Designing a minibinder against Sec8

The target was Sec8 from asterid plants, a component of the exocyst complex, which tethers secretory vesicles to the plasma membrane. The sequence used may represent a single domain.

Target sequence: MATREYLEDQDAEEPDDYVISLITQITRRDEVIAPFIAPTKRNYVFGGICAVASHASIKALAEMKQINLFGVQQICRNTIALEQALSAIPSIDSESVQTKLDHVRTYYELLNLPVEALFAFITEHDSLFTPIEYYNLLKVQVPGREVPDDAKARMADILPV

The site lay across several helices and mixed nonpolar side chains with polar and charged ones. A minibinder of 67 residues met it with two helices and the loop between them.

Starting binder: NDDDRRRKFLKPAIEILVEILRFIFPDMDPEIFDRIAREAAKELKDFLGGDVDVDELLDEVFEEFSR

Co-folded model of the target and the binder:
Amino acid sequence: MATREYLEDQDAEEPDDYVISLITQITRRDEVIAPFIAPTKRNYVFGGICAVASHASIKALAEMKQINLFGVQQICRNTIALEQALSAIPSIDSESVQTKLDHVRTYYELLNLPVEALFAFITEHDSLFTPIEYYNLLKVQVPGREVPDDAKARMADILPV
Amino acid sequence: NDDDRRRKFLKPAIEILVEILRFIFPDMDPEIFDRIAREAAKELKDFLGGDVDVDELLDEVFEEFSR
Repeated sequence: MATREYLEDQDAEEPDDYVISLITQITRRDEVIAPFIAPTKRNYVFGGICAVASHASIKALAEMKQINLFGVQQICRNTIALEQALSAIPSIDSESVQTKLDHVRTYYELLNLPVEALFAFITEHDSLFTPIEYYNLLKVQVPGREVPDDAKARMADILPV
Repeated sequence: NDDDRRRKFLKPAIEILVEILRFIFPDMDPEIFDRIAREAAKELKDFLGGDVDVDELLDEVFEEFSR
């Protein structure tokens, strides 16, 4: 009947509203933690949370059934919005958070590359991600998620032991 | 006691971790998200130290977030 007129645009439900909700929820939990930890160690704890979240986000690619260009864009946009939200929280070292979350965005942006450009990137940045993390990028780009033997051999020649 | 103190501070740290992961992956299959979040929470426990059952803490966290 009139469902189309009230269908909220996914871009119109922009980060403003649930970014504020996220900031509020994180601030509440940070306040719960504060009595149990020295202020200097709170930055260490938050850095650990973001590092673990970054690592988990990169590992998540191996678990996904499939991912397309829209999925990559969503993850990258959400990561940027998250960086901005966390930087608004006074107790958080924004540079540390930004470094760890930029790592996630960089990883997922590699899925936008053609295979030859991906190999060029790996050759130039062999220590930025682990061999397994690079292999998973190749894996999602091929049909059946089975990397051909020549691509495996080429990757093994590029990556450190 | 140290276990009670670690549980009280570890739980909100895990809640923040889960909120961050949910924000990055709002449309992820719930079964896949649960596995990723549980593995991440175990890594966070190892980082922060403690001898606490992370799966039990995560059950509590997901119950609170599943509203």

All structures were predicted, and each effect came from comparing computed interfaces, not from measurement. Every round edited the current lead, meaning the best binder so far.

Round 1 tried E19L and F47Y. In the binder's first helix, Glu19 rested against target Gln25, and in its second, Phe47 lay on target Tyr44 and Gly48. Predicted binding rose, and both edits were carried forward. The new side chains kept those contacts, and Tyr47 added a hydrogen bond to the backbone of target Tyr44. That bond may have helped, as may removing a charge at position 19, but neither edit was tested alone.

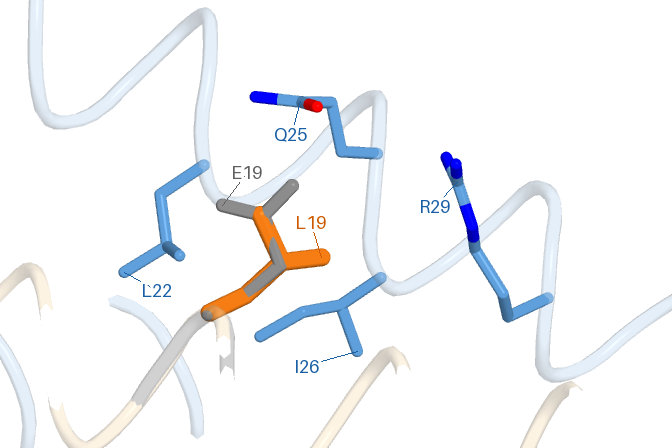
E19L, with the old side chain in gray, the new one in orange, and target Leu22, Gln25, Ile26 and Arg29 in blue. Each close-up shows one of several predicted models, with close polar atoms joined by dashes; the discussion ignores those that don't recur across predictions.

Round 2 paired E15L with E39Y. Binder Glu15 and Glu39 formed salt bridges with target Arg29 and Lys59, respectively. Given these edits, the variant was expected to equal the current lead in binding, and it was not kept. Leu15 still touched target Arg29, which found a new salt bridge in binder Glu64, while Tyr39 lay against target His55 and Lys59 and hydrogen bonded to the histidine. The new interactions probably offset the lost ones.

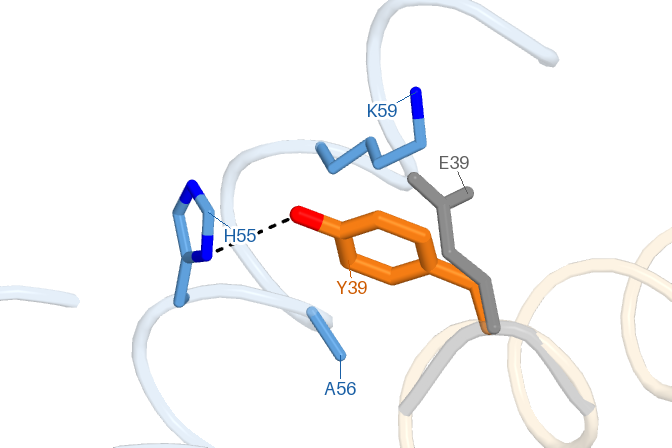
E39Y beside target His55, Ala56 and Lys59.

In round 3, I16V shortened a first-helix side chain seated among target Ile26, Arg29, Phe46 and Ile49. The edit left the modelled binder no more or less sticky, so Ile16 stayed. Valine lost touch with target Phe46 but reached the other partners, which was apparently enough.

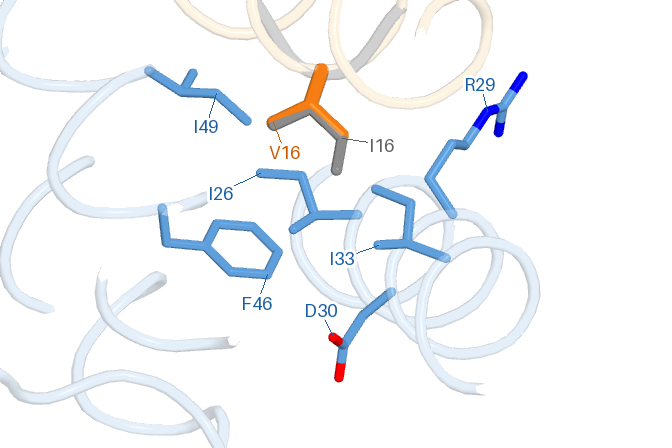
I16V among target Ile26, Arg29, Phe46 and Ile49.

Round 4 tried R35H in the second helix, where binder Arg35 formed a salt bridge with target Glu63. Computed binding held steady, and the edit was set aside. His35 touched Glu63 without a salt bridge, and the bridge from binder Glu39 to target Lys59 also disappeared. These charge pairs seemed to contribute little, as is common where water competes for them.

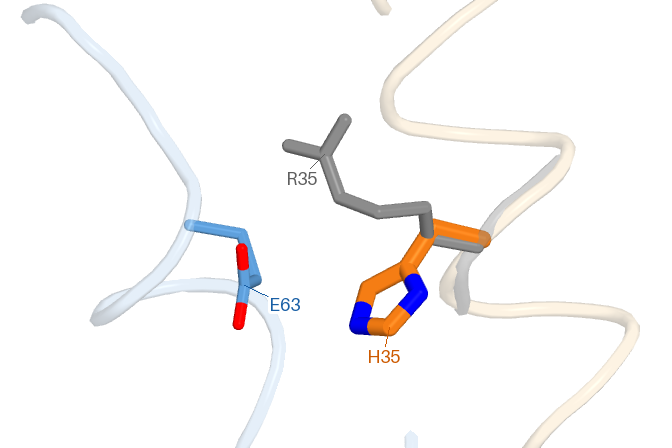
R35H next to target Glu63.

Round 5 made I24W at the end of the first helix. Binder Ile24 touched target Thr79 and Leu82, and its backbone hydrogen bonded to target Asn78. The variant was expected to bind about as well as the current lead, which stayed in place. Tryptophan kept these interactions, hydrogen bonded to Thr79 and reached target Ala53, Ser54, Ser57, Leu101 and Val104. However, binder Phe23, Phe25 and Pro26 lost contact with target Val19, Tyr108 and Gln74, respectively. The large ring may have gained its contacts at its neighbors' expense.

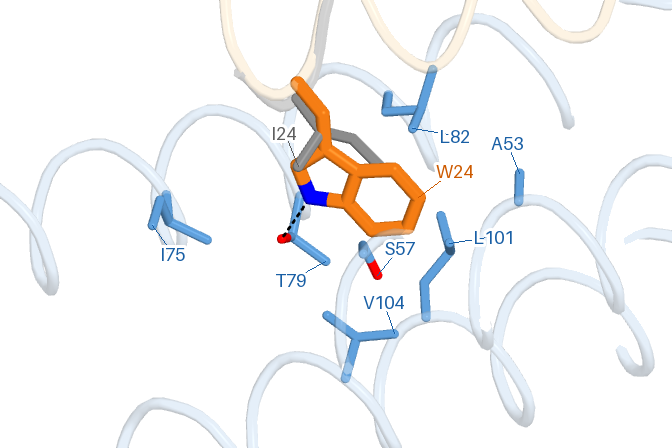
I24W among target Ala53, Ser57, Thr79, Leu82, Leu101 and Val104.

Round 6 combined L44I and L48R in the second helix. Binder Leu44 lay against target Ile49 and Val52, and Leu48 against target Val45. The pair made the binder less sticky in the prediction and was discarded. Ile44 retained only Val52, Arg48 found no lasting partner, and binder Tyr47 came away from target Gly48. Branching near the backbone and a charge beside a nonpolar patch could each have disturbed the fit.

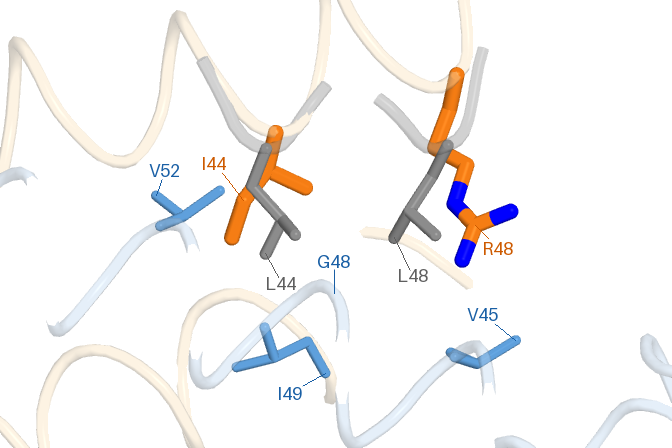
L44I and L48R with target Val45, Gly48, Ile49 and Val52.

Round 7 tried I20T in the first helix, where binder Ile20 touched target Leu82. Predicted binding stayed level, and isoleucine was retained. Threonine met the same leucine, presumably preserving enough nonpolar contact through its methyl group.

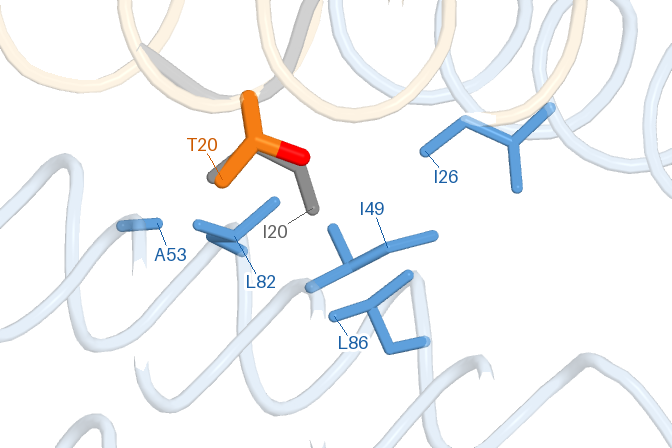
I20T near target Ile26, Ile49, Ala53, Leu82 and Leu86.

In round 8, E43K reversed a charge in the second helix. Binder Glu43 rested on target Val52 and hydrogen bonded to target His55. The variant was expected to match the current lead in binding and was not adopted. Lysine kept both interactions, although its positive charge sat near that of target Lys59. The sign of the charge here seemed to matter little.

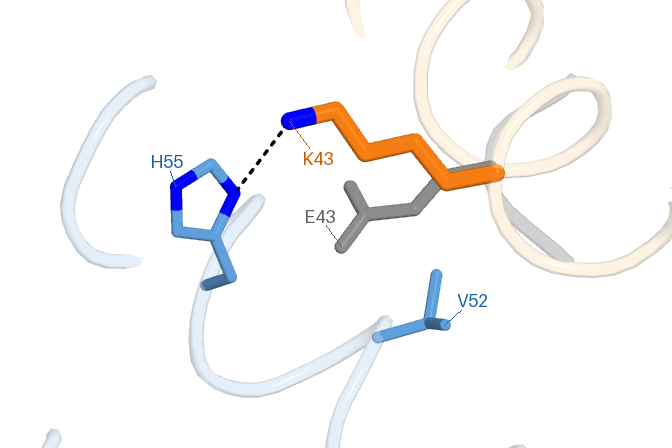
E43K beside target Val52 and His55.

Round 9 made P26T in the binder's loop, where Pro26 leaned on target Gln74. Modelled stickiness was essentially unchanged, so proline stayed. Threonine only grazed target Gln74 and Asn78, suggesting that the proline contact had been worth little.

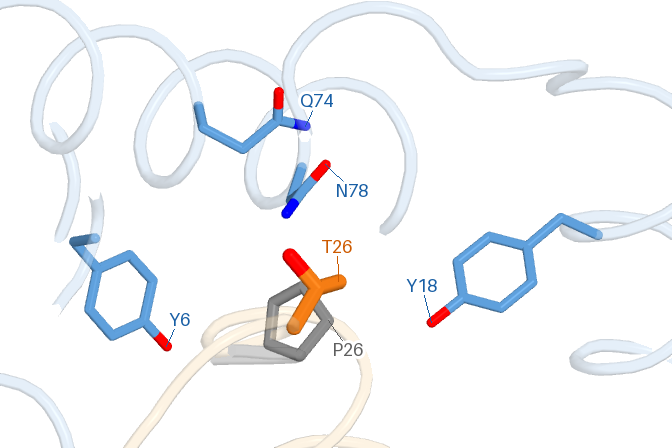
P26T with target Tyr6, Tyr18, Gln74 and Asn78.

Round 10 tried P26S, replacing the same proline against target Gln74. Computed binding held steady, and the current lead stood. Serine hydrogen bonded to target Gln74 and Asn78, while binder Asp27 lost its bond to Gln74. Trading polar contacts in this loop apparently brought no net benefit.

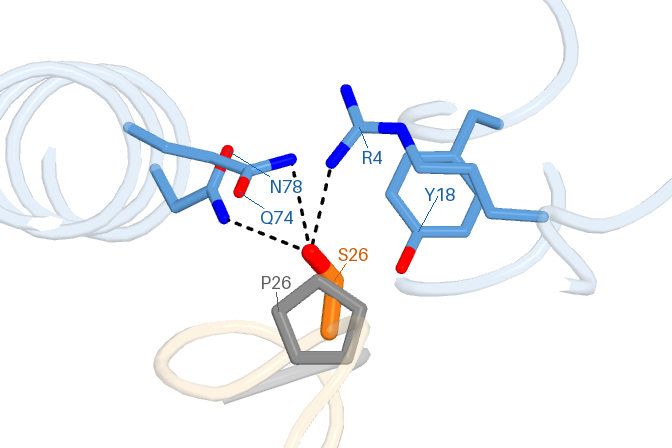
P26S with target Arg4, Tyr18, Gln74 and Asn78.

Round 11 made L17F in the first helix, where binder Leu17 touched target Val52 and Ala53. Given this edit, the variant was expected to surpass the current lead in binding, and it took over that role. Phe17 kept both partners and extended to target Ile49. Binder Tyr47 also gained target Val52, although binder Leu21 and Leu48 drew back from target Ala53 and Val45. The broader ring probably filled this nonpolar space more completely.

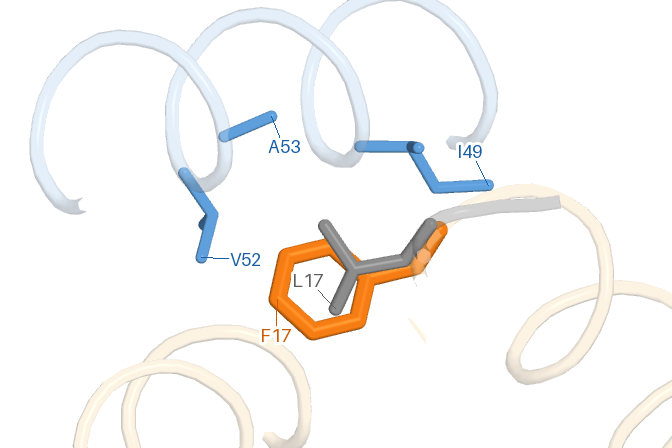
L17F against target Ile49, Val52 and Ala53.

In round 12, F9L replaced a first-helix ring that sat among target Ile33, Phe36, Ile37 and Val45. The edit rendered the modelled binder less sticky and was rejected. Leucine reached only Ile33. Contacts elsewhere shifted in both directions, with binder Ala13 gaining target Ile49 and Phe17 losing it. Leucine was likely too small to span this hydrophobic cluster.

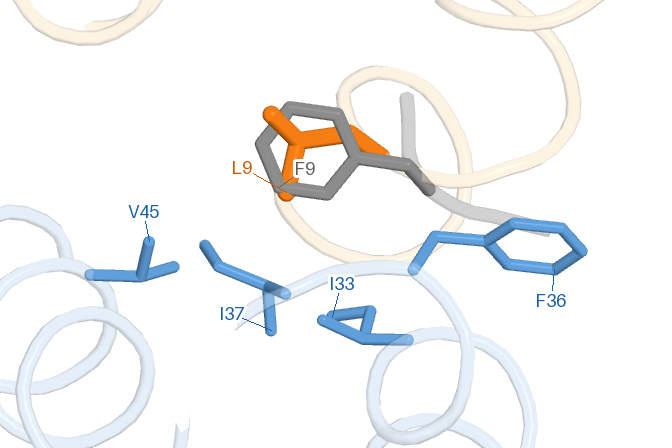
F9L among target Ile33, Phe36, Ile37 and Val45.

Round 13 tried I36L in the second helix, where binder Ile36 lay on target Ala56, Ala60 and Glu63. Predicted binding dropped, so Ile36 stayed. Leucine kept Ala60 but exchanged the others for target Lys59, which also formed a salt bridge with binder Glu43. Since the two side chains are isomers, the loss probably reflected shape, with isoleucine fitting better over the small alanines.

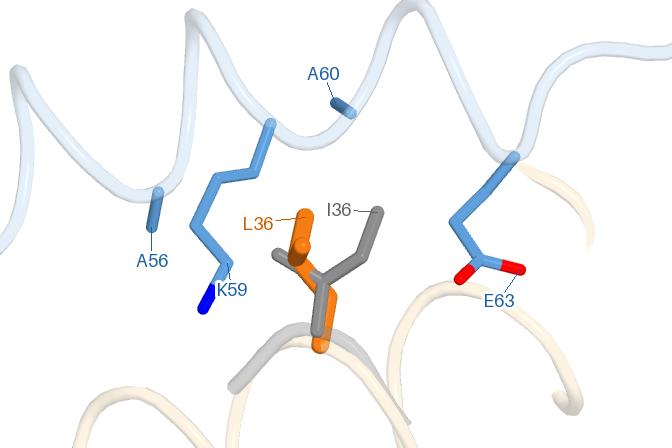
I36L beside target Ala56, Lys59, Ala60 and Glu63.

Round 14 combined L21F and A40S. Binder Leu21 only skimmed target Ala53, Ala56 and Ser57, and binder Ala40 was similarly loose against target Val52 and Ala56. The variant was expected to fall short of the current lead in binding and was dropped. Phe21 settled on Ala56, while Ser40 remained marginal. Among other shifts, binder Phe17 moved from target Ile49 toward Ala56, and Tyr47 lost target Val52. The added ring may have crowded Phe17, or serine may have weakened the second helix.

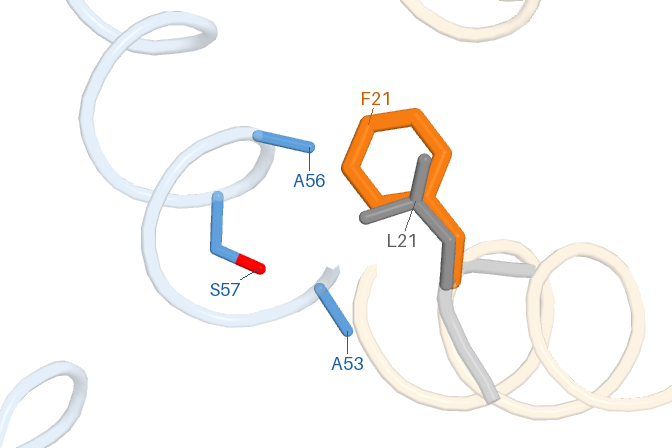
L21F near target Ala53, Ala56 and Ser57.

Round 15 paired E15D with D27A. Binder Glu15 formed a salt bridge with target Arg29, and Asp27 in the loop hydrogen bonded to target Gln74. The edits made the binder neither more nor less sticky in the model and were not kept. Asp15 preserved the bridge, whereas Ala27 scarcely reached Gln74. As in round 10, the Asp27 hydrogen bond looked dispensable.

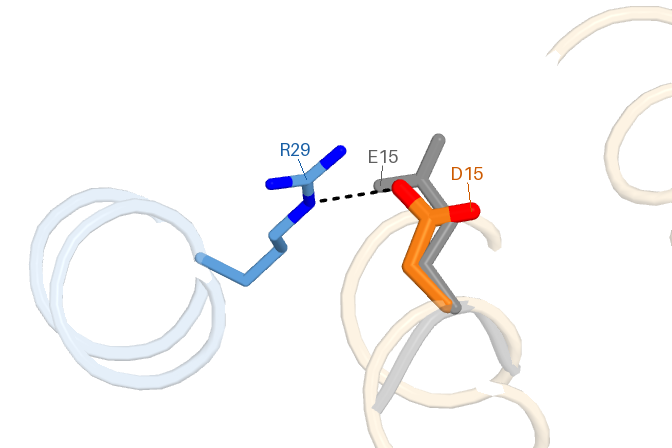
E15D next to target Arg29.

Round 16 tried K8W and A40L. Binder Lys8 lay on target Phe36, and Ala40 just brushed target Val52 and Ala56. Computed binding fell sharply, and both edits were discarded. Trp8 stayed on Phe36, and Leu40 pressed against target Val52, His55 and Ala56, but binder Arg5 lost target Phe36 and binder Phe9 lost target Val45. Leucine may have propped the second helix away from the target, or tryptophan may have displaced its neighbors. The pairing left the cause unresolved.

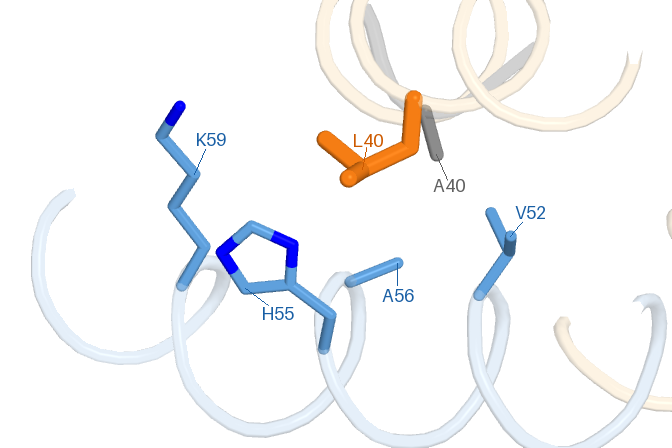
A40L with target Val52, His55, Ala56 and Lys59.

Round 17 combined F9Y and E43W. Binder Phe9 touched target Ile33, Phe36, Ile37 and Val45, while Glu43 touched target Val52 and hydrogen bonded to target His55. The variant was expected to bind on a par with the current lead and did not replace it. Tyr9 held its partners except Ile33, and Trp43 kept Val52 without the hydrogen bond. Set beside round 12, this suggested that an aromatic ring suited position 9, although the two edits could have offset each other.

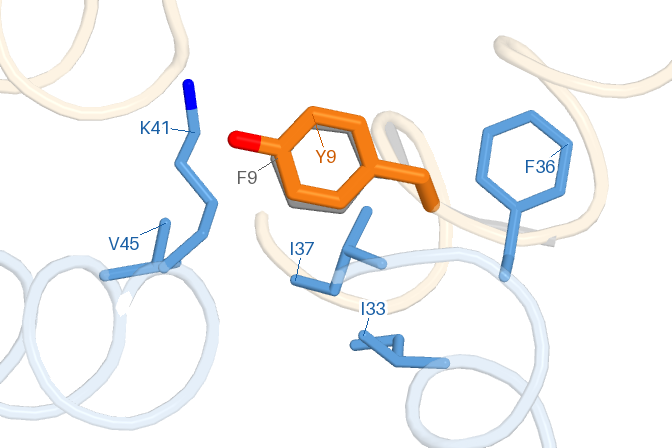
F9Y among target Ile33, Phe36, Ile37, Lys41 and Val45.

In round 18, L48Y replaced a second-helix leucine that by then made only glancing contact with target Val45. The edit rendered the binder far less sticky in the prediction, so Leu48 stayed. Tyrosine lay against Val45 and hydrogen bonded to its backbone, but binder Phe17 shifted from target Ile49 toward Ala56, and Leu19 lost target Arg29. The ring may have altered how the binder sat, though the contacts did not explain so large a loss.

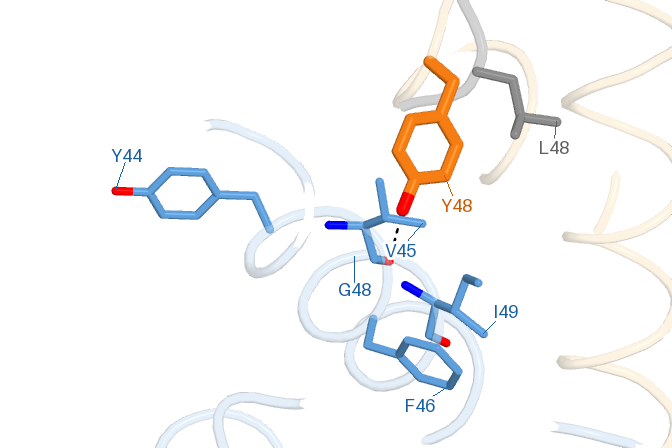
L48Y beside target Tyr44, Val45, Phe46, Gly48 and Ile49.

Round 19 tried K8M and Y47K. Binder Lys8 touched target Phe36, and Tyr47 covered target Tyr44, Gly48 and Val52. Predicted binding declined, and neither edit was kept. Met8 still met Phe36, but Lys47 retained only Val52. Binder Arg5, Phe9 and Phe17 lost target Phe36, Val45 and Ile49, respectively, while Leu48 regained Val45. Losing a flat ring over the glycine was a plausible cause, although K8M could have contributed.

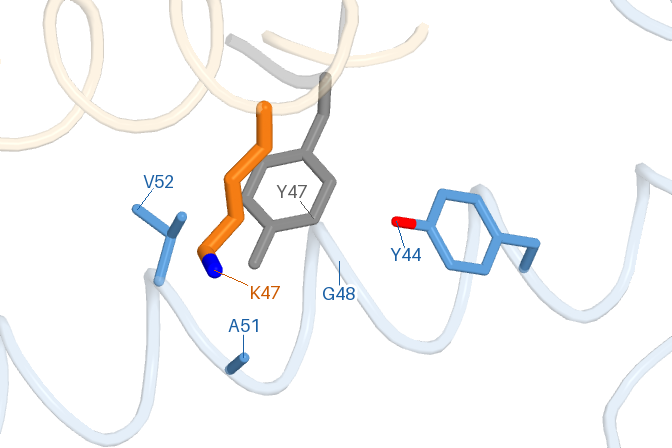
Y47K near target Tyr44, Gly48, Ala51 and Val52.

The best design overall was the one from round 11, carrying L17F, E19L and F47Y. It was predicted to bind far better than the starting binder, and its interface was modelled with confidence.

Final binder: NDDDRRRKFLKPAIEIFVLILRFIFPDMDPEIFDRIAREAAKELKDYLGGDVDVDELLDEVFEEFSR

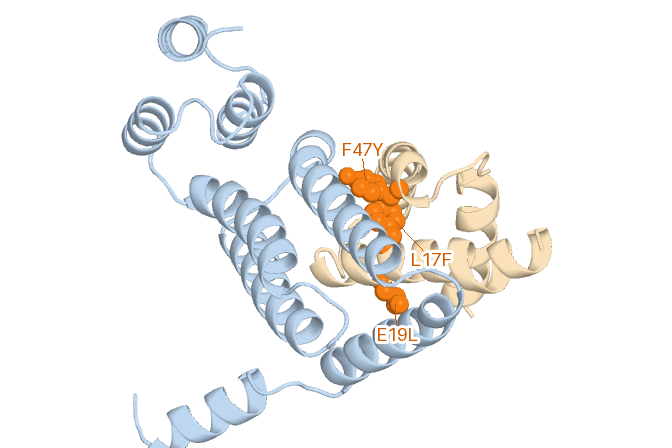
The final complex, with the target in pale blue, the binder in pale orange and the side chains that differ from the start as orange spheres.

Taken together, the predictions favored a closely fitted, largely nonpolar face. On the binder's first helix, that meant an aromatic ring at position 9 against target Phe36, Ile37 and Val45, and phenylalanine at 17 over target Ile49, Val52 and Ala53. On the second helix, it meant isoleucine at 36 and leucine at 48. Paired edits gave less direct support for Leu19, Leu21, Leu44, Tyr47 and a small alanine at 40. Binder Phe23 and Phe25 made broad contacts around target Leu82 and Ile75, respectively, but were never varied.

Binder positions 16 and 20 accepted smaller side chains, and 24 a larger one, without predicted gain. Changes at 15, 26, 27, 35, 39 and 43 likewise made little difference. The predictions argued against leucine at 9 or 36 and strongly against tyrosine at 48. Less certainly, they disfavored extra bulk at 8, 21 or 40 and a positive charge at 47 or 48. A larger side chain or a new hydrogen bond was not enough by itself, and the predictions favored filling nonpolar space while keeping the binder's aromatic residues seated.